The starting design is an 86-residue minibinder that rests mainly its first and third helices against its target, the tRNA threonylcarbamoyladenosine biosynthesis protein TsaE from the Parcubacteria group.

Target sequence: MNLGDNNTFEVLPRNLAARRRYVSWPLFHFSNREANATMCSSMETITLTTTSASATQKAAHILAEELGVRSLPAKGALVLALEGDLGGGKTTFTQGFAKGLGIKDKIASPTFVLMKIYKISGLNTHFERFVHIDAYRLDHPHELVHLGWRDLARDPHNIILVEWASKVKKLIPKEAVHIQFAFVDKKTRTITVKA

Starting binder: MKTPKERYERRMGIILFNRHVHFIKLIFEDDPEVQEFLDEEEKKFEEFVRSGDSSITVKEYTEEFEKRNKEFMIRNKKEKERRGRR

This is the structural model for those sequences.
């Protein structure tokens, strides 16, 4: 075995500005959506620990910039399926995510109206709309279909974020980005991103 | 001794570990204790990779890192709250 080949690991940057460029590399490989023949690659998973709402929002902001700028156009919408218990940070994450898309509107979960749509502007991206859905109060997934889910989900210009996505599991595309929130203690959460 | 698949998985694991750490560094860019902890964890990881240690996979190493990181974050927050009360 030749140990002298070019299989070297990356050297970490020493200054903050270089660290930011380095971190801006894609965190997840979206080829699972492009590789329609097999699902042979392992899902990539990142688990984060946050100790404040501000840290949760910062993580979401960075992810939104990566997904909004670096995602290649696909056949349908980019869907984020948020899961986890009440108080796990889903709405806090959504607020930071929307800010990362350049949305200036105040974001609150649309629990009673089910859905709100926001315009994405100010980014160099093919995405045009952010669709925020809260499935918490749904009795049947057909309610979401009645609101136009199928048209929204097949439009590649949409980013769709579904809170309580387990309630509408059958509607969530297989290539969706799954984000699991877990309560650890009063101020601490874990956020697991699976793409 | 290693198969092509094992070499590929090791390389991808190394890339993912480095990206994971850099993501955390960006989230906590204004917290020097977090930066110092992660700098030390990066040094440990580099030693693990350079040693050729195969007793655990890079994925297993990353899982242990995630446990240490979680414990550190909780401890670091408690220490900052203690200082803030003074």
């Amino acid at each position: 075995m030749n140990l002298g080949d070019n299989n070297t690991f990356e050297v970490l940057p020493r200054n903050l500005a270089a660290r930011r460029r380095y971190v801006s590399w894609p965190l997840f490989h979206f080829s699972n959506r492009e590789a329609n023949a097999t699902m042979c690659s392992s899902m990539e998973t990142i688990t984060l620990t946050t100790t404040s709402a501000s840290a949760t929002q910062k993580a979401a902001h960075i992810l939104a910039e990566e997904l909004g700028v670096r995602s290649l156009p696909a056949k349908g919408a980019l869907v984020l399926a948020l899961e986890g218990d009440l108080g796990g940070g889903k709405t806090t994450f959504t607020q930071g995510f929307a800010k990362g898309l350049g949305i200036k509107d105040k974001i609150a979960s649309p629990t009673f109206v089910l859905m709100k749509i926001y315009k994405i502007s100010g980014l160099n991206t093919h995405f045009e709309r952010f669709v925020h859905i809260d499935a918490y109060r749904l009795d049947h997934p057909h309610e979401l279909v009645h609101l136009g889910w199928r048209d929204l989900a097949r439009d590649p210009h949409n980013i769709i974020l579904v809170e309580w996505a387990s309630k509408v599991k059958k509607l969530i595309p297989k290539e969706a980005v799954h984000i699991q929130f877990a309560f650890v203690d009063k101020k601490t959460r874990t956020i697991t991103v699976k793409a | 001794m290693k198969t092509p698949k094992e070499r590929y998985e090791r390389r991808m694991g190394i890339i993912l570990f480095n990206r994971h750490v850099h993501f955390i560094k960006l989230i906590f860019e204004d917290d020097p204790e977090v930066q110092e902890f992660l700098d030390e964890e990066e040094k440990k990881f580099e030693e693990f990779v350079r040693s050729g240690d195969s007793s655990i996979t890079v994925k297993e190493y990353t899982e242990e890192f995630e446990k240490r990181n979680k414990e550190f974050m909780i401890r670091n927050k408690k220490e900052k709250e203690r200082r803030g009360r003074r």

On the binder's first helix, Phe23 and Ile27 settle into a largely hydrophobic patch around target Leu48, Ala59 and Ile62. In the following loop, Glu29 pairs with target Lys58, while the third helix runs along target Thr47, Thr49 and Thr51. All structures and binding effects here come from computation, not from experiment. Each new design is compared with the reference, meaning the best design so far.

Would swapping the starting design for one with p.His22Val and p.Glu46Tyr improve our hit against TsaE? No, the prediction is a setback. On the binder's first helix, His22 grazes target Tyr22, and valine merely grazes target Val23 instead. On the second helix, Glu46 lies against target Phe9, whereas tyrosine finds no lasting partner. That lost contact may matter, but either replacement could be responsible.

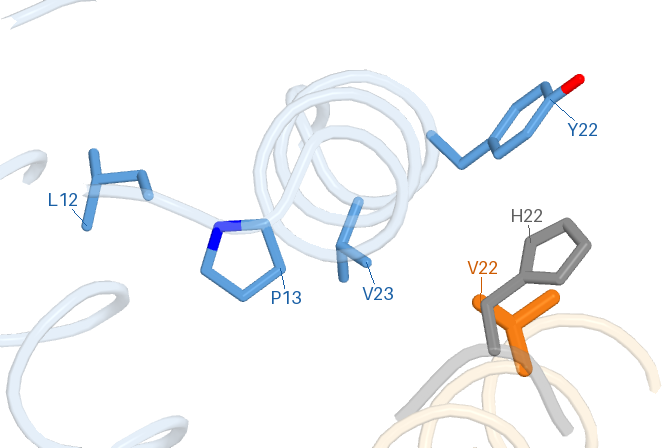
Binder p.His22Val, with the old side chain gray, the new one orange, and target Leu12, Pro13, Tyr22 and Val23 blue. The close-ups each come from a single predicted structure, whose polar contacts are dashed; the text counts only contacts that most of the models share.

Do p.Glu29Thr and p.Met73Ser cost us anything in binding? Yes, much of the predicted binding is lost. In the reference, binder Glu29 forms a salt bridge with target Lys58, and Met73 on the third helix covers target Thr49. The new design cannot be placed reliably, so its contacts are unknown. Threonine lacks the charge and serine the reach, which could weaken both attachments.

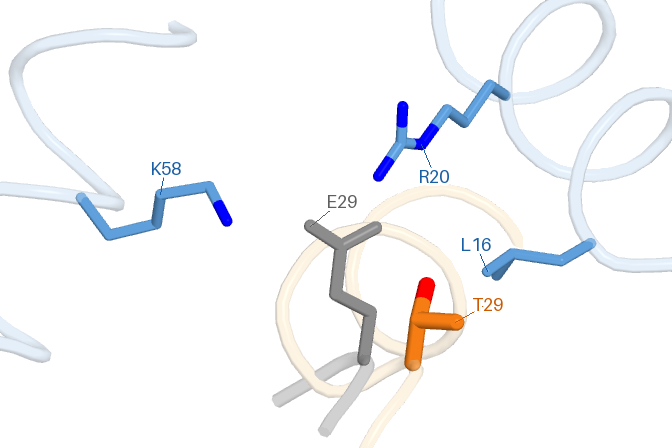
Binder p.Glu29Thr, laid onto the reference pose, near target Leu16, Arg20 and Lys58.

Judge the design with p.Glu46Asp and p.Lys77Tyr: does binding drop? No, predicted binding climbs sharply, and both replacements enter the reference. The shorter Asp46 gives up target Phe9. On the third helix, Lys77 rests only on target Thr51, while tyrosine also reaches target Asp185 and Lys187 and hydrogen-bonds to Asp185. The backbone of binder Leu26 gains a hydrogen bond to target Lys58 too. A broad ring with a polar tip plausibly suits this polar site, although the two replacements are not tested separately.

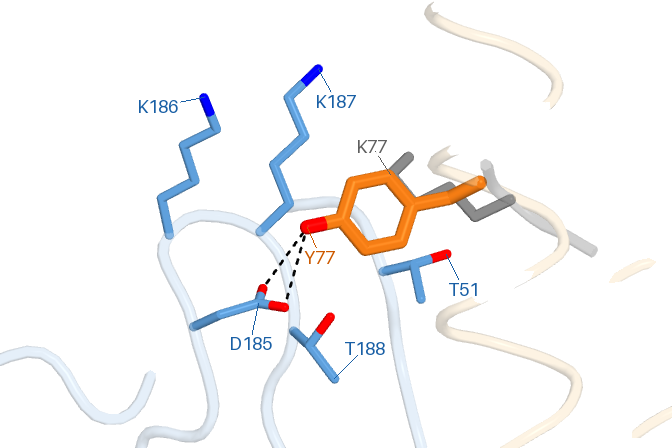
Binder p.Lys77Tyr beside target Thr51, Asp185 and Lys187.

What do you expect of p.Met12Arg and p.Tyr77Arg for target engagement? Probably no change, and the reference stays. On the first helix, Arg12 keeps methionine's contact with target Phe30 and adds a salt bridge to target Glu44. Arg77 still meets target Thr51 and Lys187 but loses Asp185, and the binder moves. A gain at one site may offset a loss at the other.

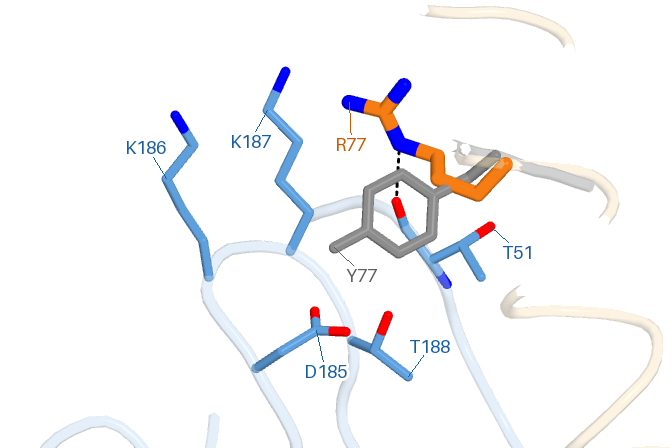
Binder p.Tyr77Arg beside target Thr51, Asp185 and Lys187.

Would trading the reference for a design with p.Phe23Glu and p.Glu29Pro improve our hit? No, a large setback is predicted. Binder Phe23 nestles against target Trp25 and Ile62 in the reference, and Glu29 pairs with target Lys58. No dependable arrangement emerges for the new design. A charge in a hydrophobic patch is probably costly, while proline removes the loop's acidic partner for the lysine and restricts its backbone.

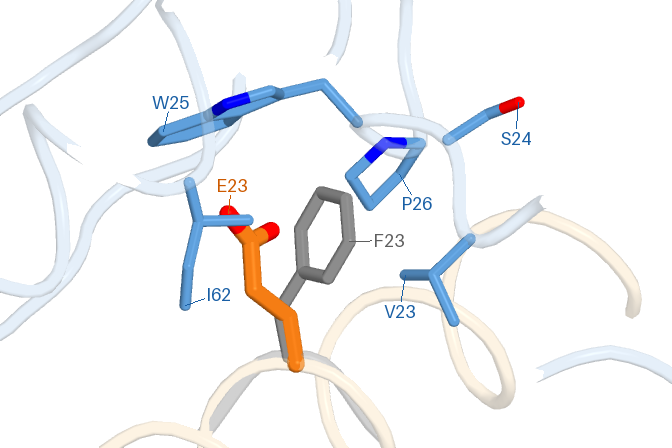
Binder p.Phe23Glu, laid onto the reference pose, near target Trp25, Pro26 and Ile62.

Is there a binding cost to p.Ile15Met and p.Lys78Tyr? Yes, the computed loss is large. Neither isoleucine nor methionine at binder position 15, on the first helix, holds a steady contact. On the third helix, Lys78 only brushes target Asp185, while tyrosine hydrogen-bonds to it. These contacts do not explain the loss, and they show that an added hydrogen bond need not mean a better design.

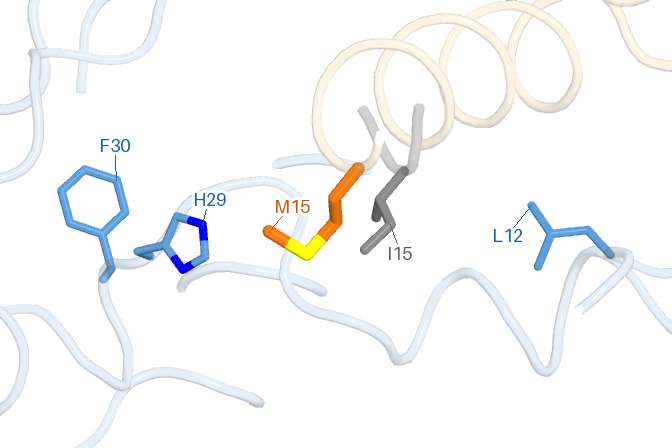
Binder p.Ile15Met near target Leu12, His29 and Phe30.

Consider p.Glu42Leu with p.Lys70Trp: does binding drop? Yes, it is predicted to drop steeply. In the reference, Glu42 on the second helix forms a salt bridge with target Arg14, and Lys70 on the third fits against target Thr49, Val184 and Thr190. The new design's placement is uncertain. Leucine cannot keep the charge pair, and tryptophan may be too bulky where a flexible lysine lies across the target's strands.

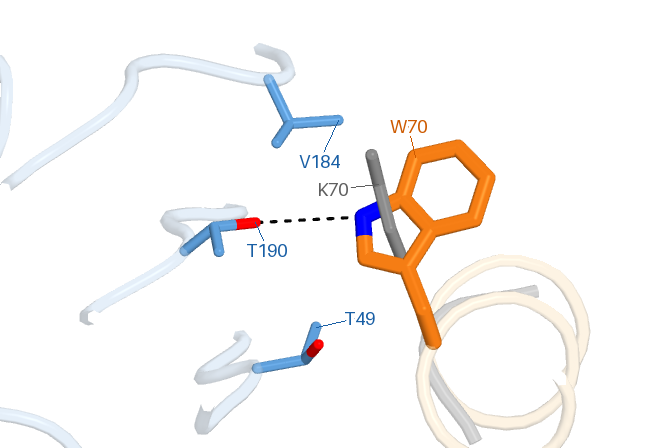
Binder p.Lys70Trp with target Thr49, Val184 and Thr190.

How would p.Arg19Met and p.Glu42Asp affect target engagement? Much weaker engagement is expected. On the first helix, Arg19 contacts target Pro26 and His29, whereas methionine lies along target Ser24, Trp25 and Pro26. Asp42 keeps the negative charge but loses the bridge to target Arg14, perhaps because it is shorter. The binder also shifts, and its Glu66 loses a hydrogen bond to the backbone of target Thr47, so the damage may extend beyond the replaced sites.

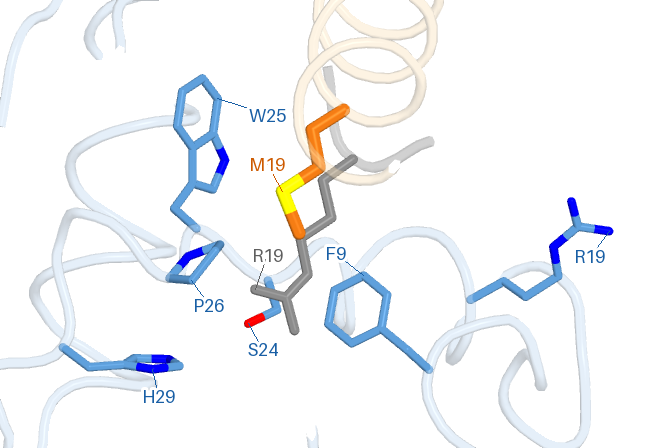
Binder p.Arg19Met with target Ser24, Trp25, Pro26 and His29.

Would adopting p.Pro4Ala and p.Phe23Met improve our hit? No, it is predicted to be a lateral change, and neither is kept. Binder position 4, early in the first helix, has no stable contact either way. As the binder resettles, Met23 keeps target Ile62 and exchanges target Trp25 for Leu48. This suggests that the patch accepts a hydrophobic side chain without an aromatic ring.

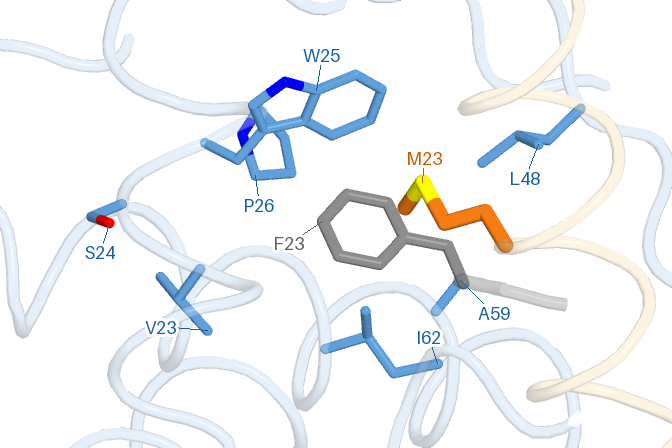
Binder p.Phe23Met among target Trp25, Leu48, Ala59 and Ile62.

Do p.Arg11Glu and p.Phe28Tyr cost us any binding? No, the design gains predicted binding and becomes the reference. Binder position 11, on the first helix, has no steady partner before or after. In the loop, Tyr28 retains phenylalanine's contact with target Ala55 and adds hydrogen bonds to target Thr51, including its backbone. The added hydroxyl is an appealing explanation, but the binder also moves, and the charge reversal at position 11 may contribute.

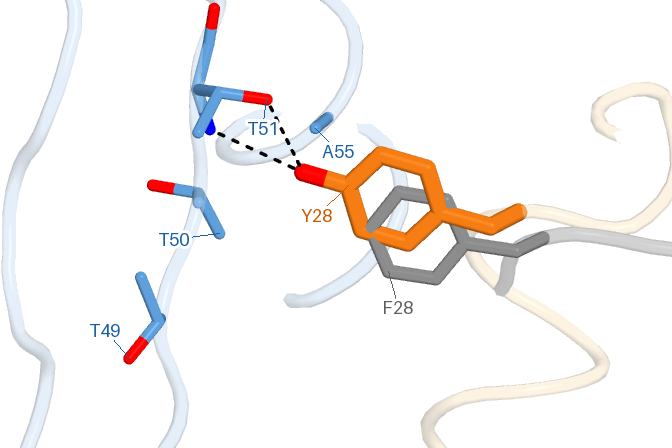
Binder p.Phe28Tyr beside target Thr49, Thr50, Thr51 and Ala55.

Weigh p.Phe23Leu together with p.Tyr77Lys: does binding fall? No, it holds steady in the prediction, leaving the reference unchanged. Leu23 keeps target Trp25, Leu48 and Ile62, trading Ala59 for Ser24. Lys77 retains target Thr51 but loses the bond to Asp185 and brings its positive charge near target Lys187. In the shifted complex, binder His20 gains target Pro26 while binder Ile74 leaves target Thr188. Tyrosine at 77 thus seems dispensable here, possibly because other contacts compensate.

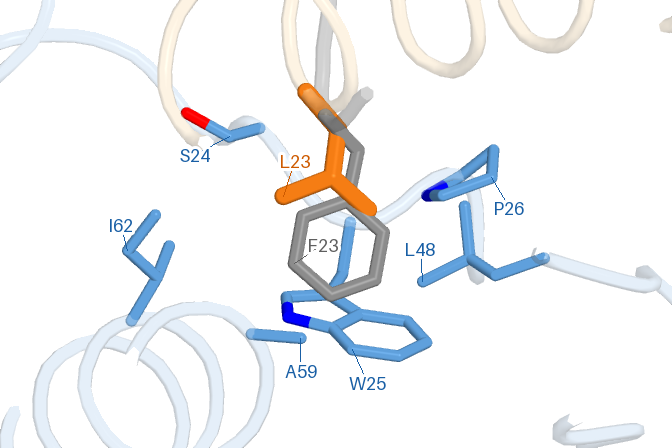
Binder p.Phe23Leu among target Ser24, Trp25, Leu48 and Ile62.

What follows for target engagement from p.Ile27Val and p.Ile74Lys? Probably far weaker engagement, as computed. Val27 keeps isoleucine's contacts with target Ala55 and Ala59 and adds Leu48. On the third helix, Ile74 sits against target Thr188, but lysine only skims that residue and Asp185. As the binder moves, its Arg19 gains contacts with target Pro26 and Leu27, and its Tyr28 switches from the backbone of target Thr51 to that of Thr49. Binder Phe23 loses target Trp25, and binder Leu26 loses its bond to target Lys58. The rearranged interface apparently fits less well.

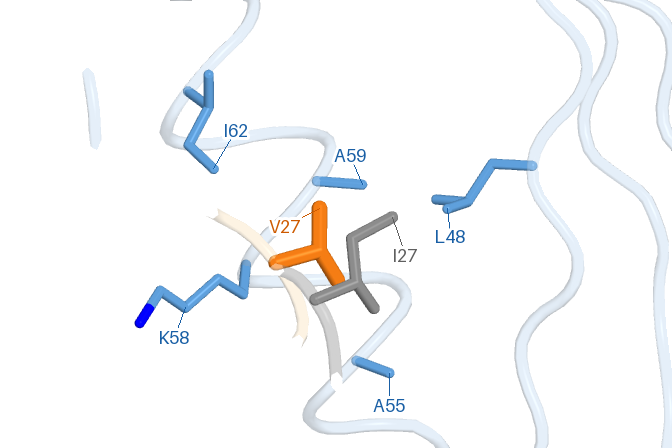
Binder p.Ile27Val with target Leu48, Ala55 and Ala59.

Would a design with p.Met73Glu and p.Tyr77Val improve on the reference? No, it is a major predicted setback. Glu73 still touches target Thr49, but puts a charge where methionine offers a nonpolar surface. Val77 keeps only target Thr51, giving up Asp185 and Lys187. The binder shifts and its Glu81 gains contact with target Lys187. The new charge, valine's short reach, or both could account for the decline.

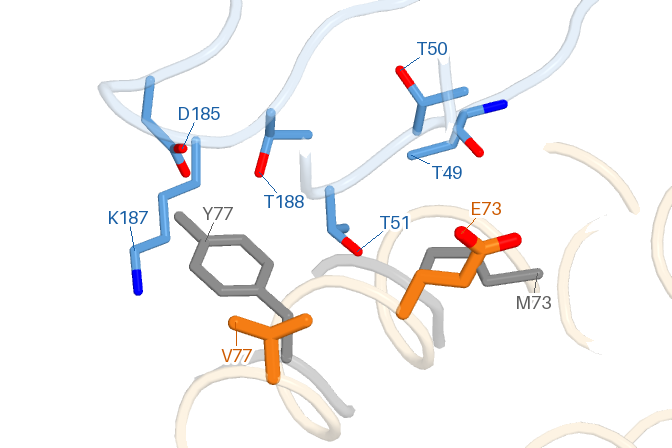
Binder p.Tyr77Val and p.Met73Glu with target Thr49, Thr51, Asp185 and Lys187.

Do we pay anything in binding for p.Glu66Trp and p.Asn69Tyr? Yes, modelled binding suffers heavily. Both sit on the third helix. Trp66 leans on target Ile46 in place of glutamate's hydrogen bond to the Thr47 backbone. Asn69 hardly reaches target Thr49, whereas tyrosine contacts Leu48 and Thr49 and bonds to the latter's backbone. However, the binder moves: its His20 and Tyr28 lose their bonds to the backbones of target Thr47 and Thr51, Tyr28 turning to Thr49, and its Phe23 leaves target Trp25. The bulky rings may win local contacts at the expense of the wider fit.

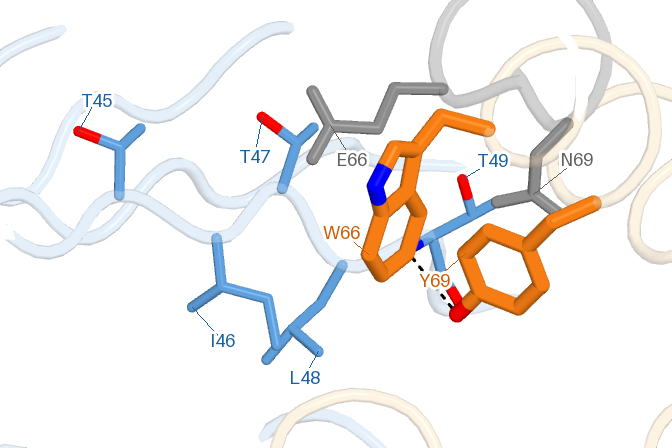
Binder p.Glu66Trp and p.Asn69Tyr along target Ile46, Thr47, Leu48 and Thr49.

Judge p.Phe23Ile with p.Glu66Thr: does binding drop? No, computed binding stays about level, and the reference is retained. Of phenylalanine's target partners Trp25, Leu48, Ala59 and Ile62, isoleucine keeps just Leu48. Thr66 still touches target Thr47 without the backbone hydrogen bond, and binder Glu81 gains contact with target Lys187 as the complex adjusts. The thinner contacts do not readily explain the tie, but that bond appears not to be essential.

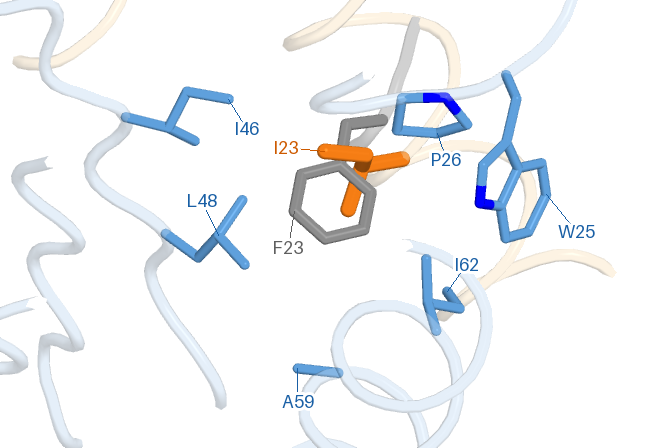
Binder p.Phe23Ile among target Trp25, Leu48, Ala59 and Ile62.

What consequence do you predict for engagement from p.Phe23Leu and p.Arg50Glu? Stronger engagement is predicted, and both join the reference. In a shifted pose, Leu23 keeps target Trp25 and Ile62, gains Ser24, and leaves Leu48 and Ala59. Binder position 50, on the second helix, has no persistent contact as either residue. Since the same leucine gives only a tie alongside p.Tyr77Lys, the gain may depend on keeping Tyr77 or on the changed charge at 50; the contacts do not settle it.

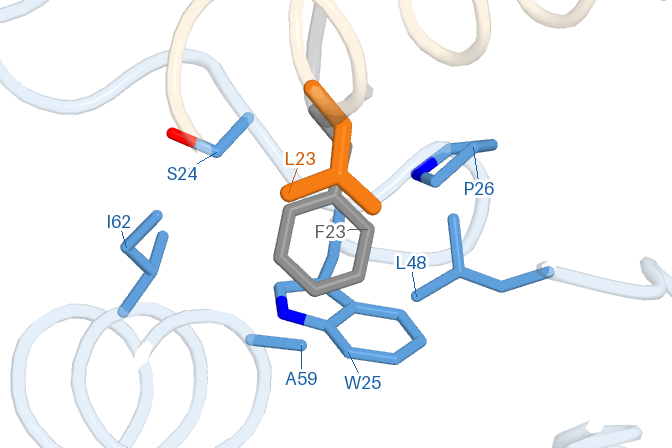
Binder p.Phe23Leu with target Ser24, Trp25, Pro26 and Ile62.

This last design is the best overall and is predicted to be far better than the start. It carries p.Arg11Glu, p.Phe23Leu, p.Phe28Tyr, p.Glu46Asp, p.Arg50Glu and p.Lys77Tyr.

Final binder: MKTPKERYEREMGIILFNRHVHLIKLIYEDDPEVQEFLDEEEKKFDEFVESGDSSITVKEYTEEFEKRNKEFMIRNYKEKERRGRR

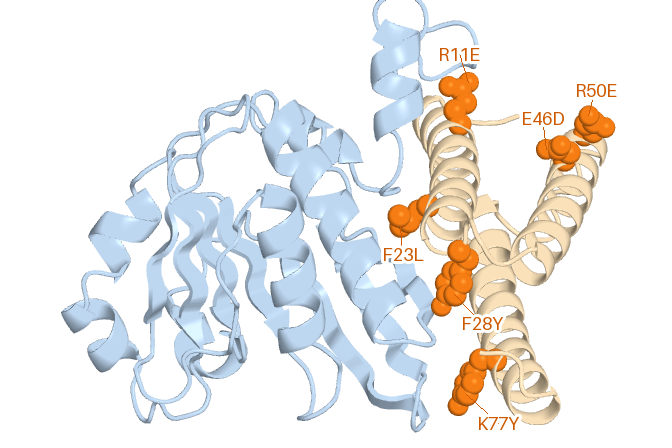
The whole final complex, with the target pale blue, the binder pale orange, and side chains that differ from the start as orange spheres.

For this target, the predictions favor hydrophobic side chains at binder positions 23 and 27, facing target Trp25, Leu48, Ala59 and Ile62. The best design uses leucine and isoleucine, though position 23 tolerates several nonpolar shapes. Around them, the favored designs have polar anchors: His20 bonding to the backbone of target Thr47, Tyr28 to target Thr51, and Glu29 pairing with target Lys58. Along the third helix, they keep Lys70, Met73 and Ile74 against the target's strands, with Tyr77 reaching target Asp185, although long basic residues at 77 can hold level in some combinations.

The predictions disfavor designs that put charge at binder positions 23, 73 or 74, give up glutamate at 29 or 42, shorten 77 to valine, or crowd 66, 69 and 70 with large rings. Because the replacements come in pairs, each of these preferences remains an inference about any single position.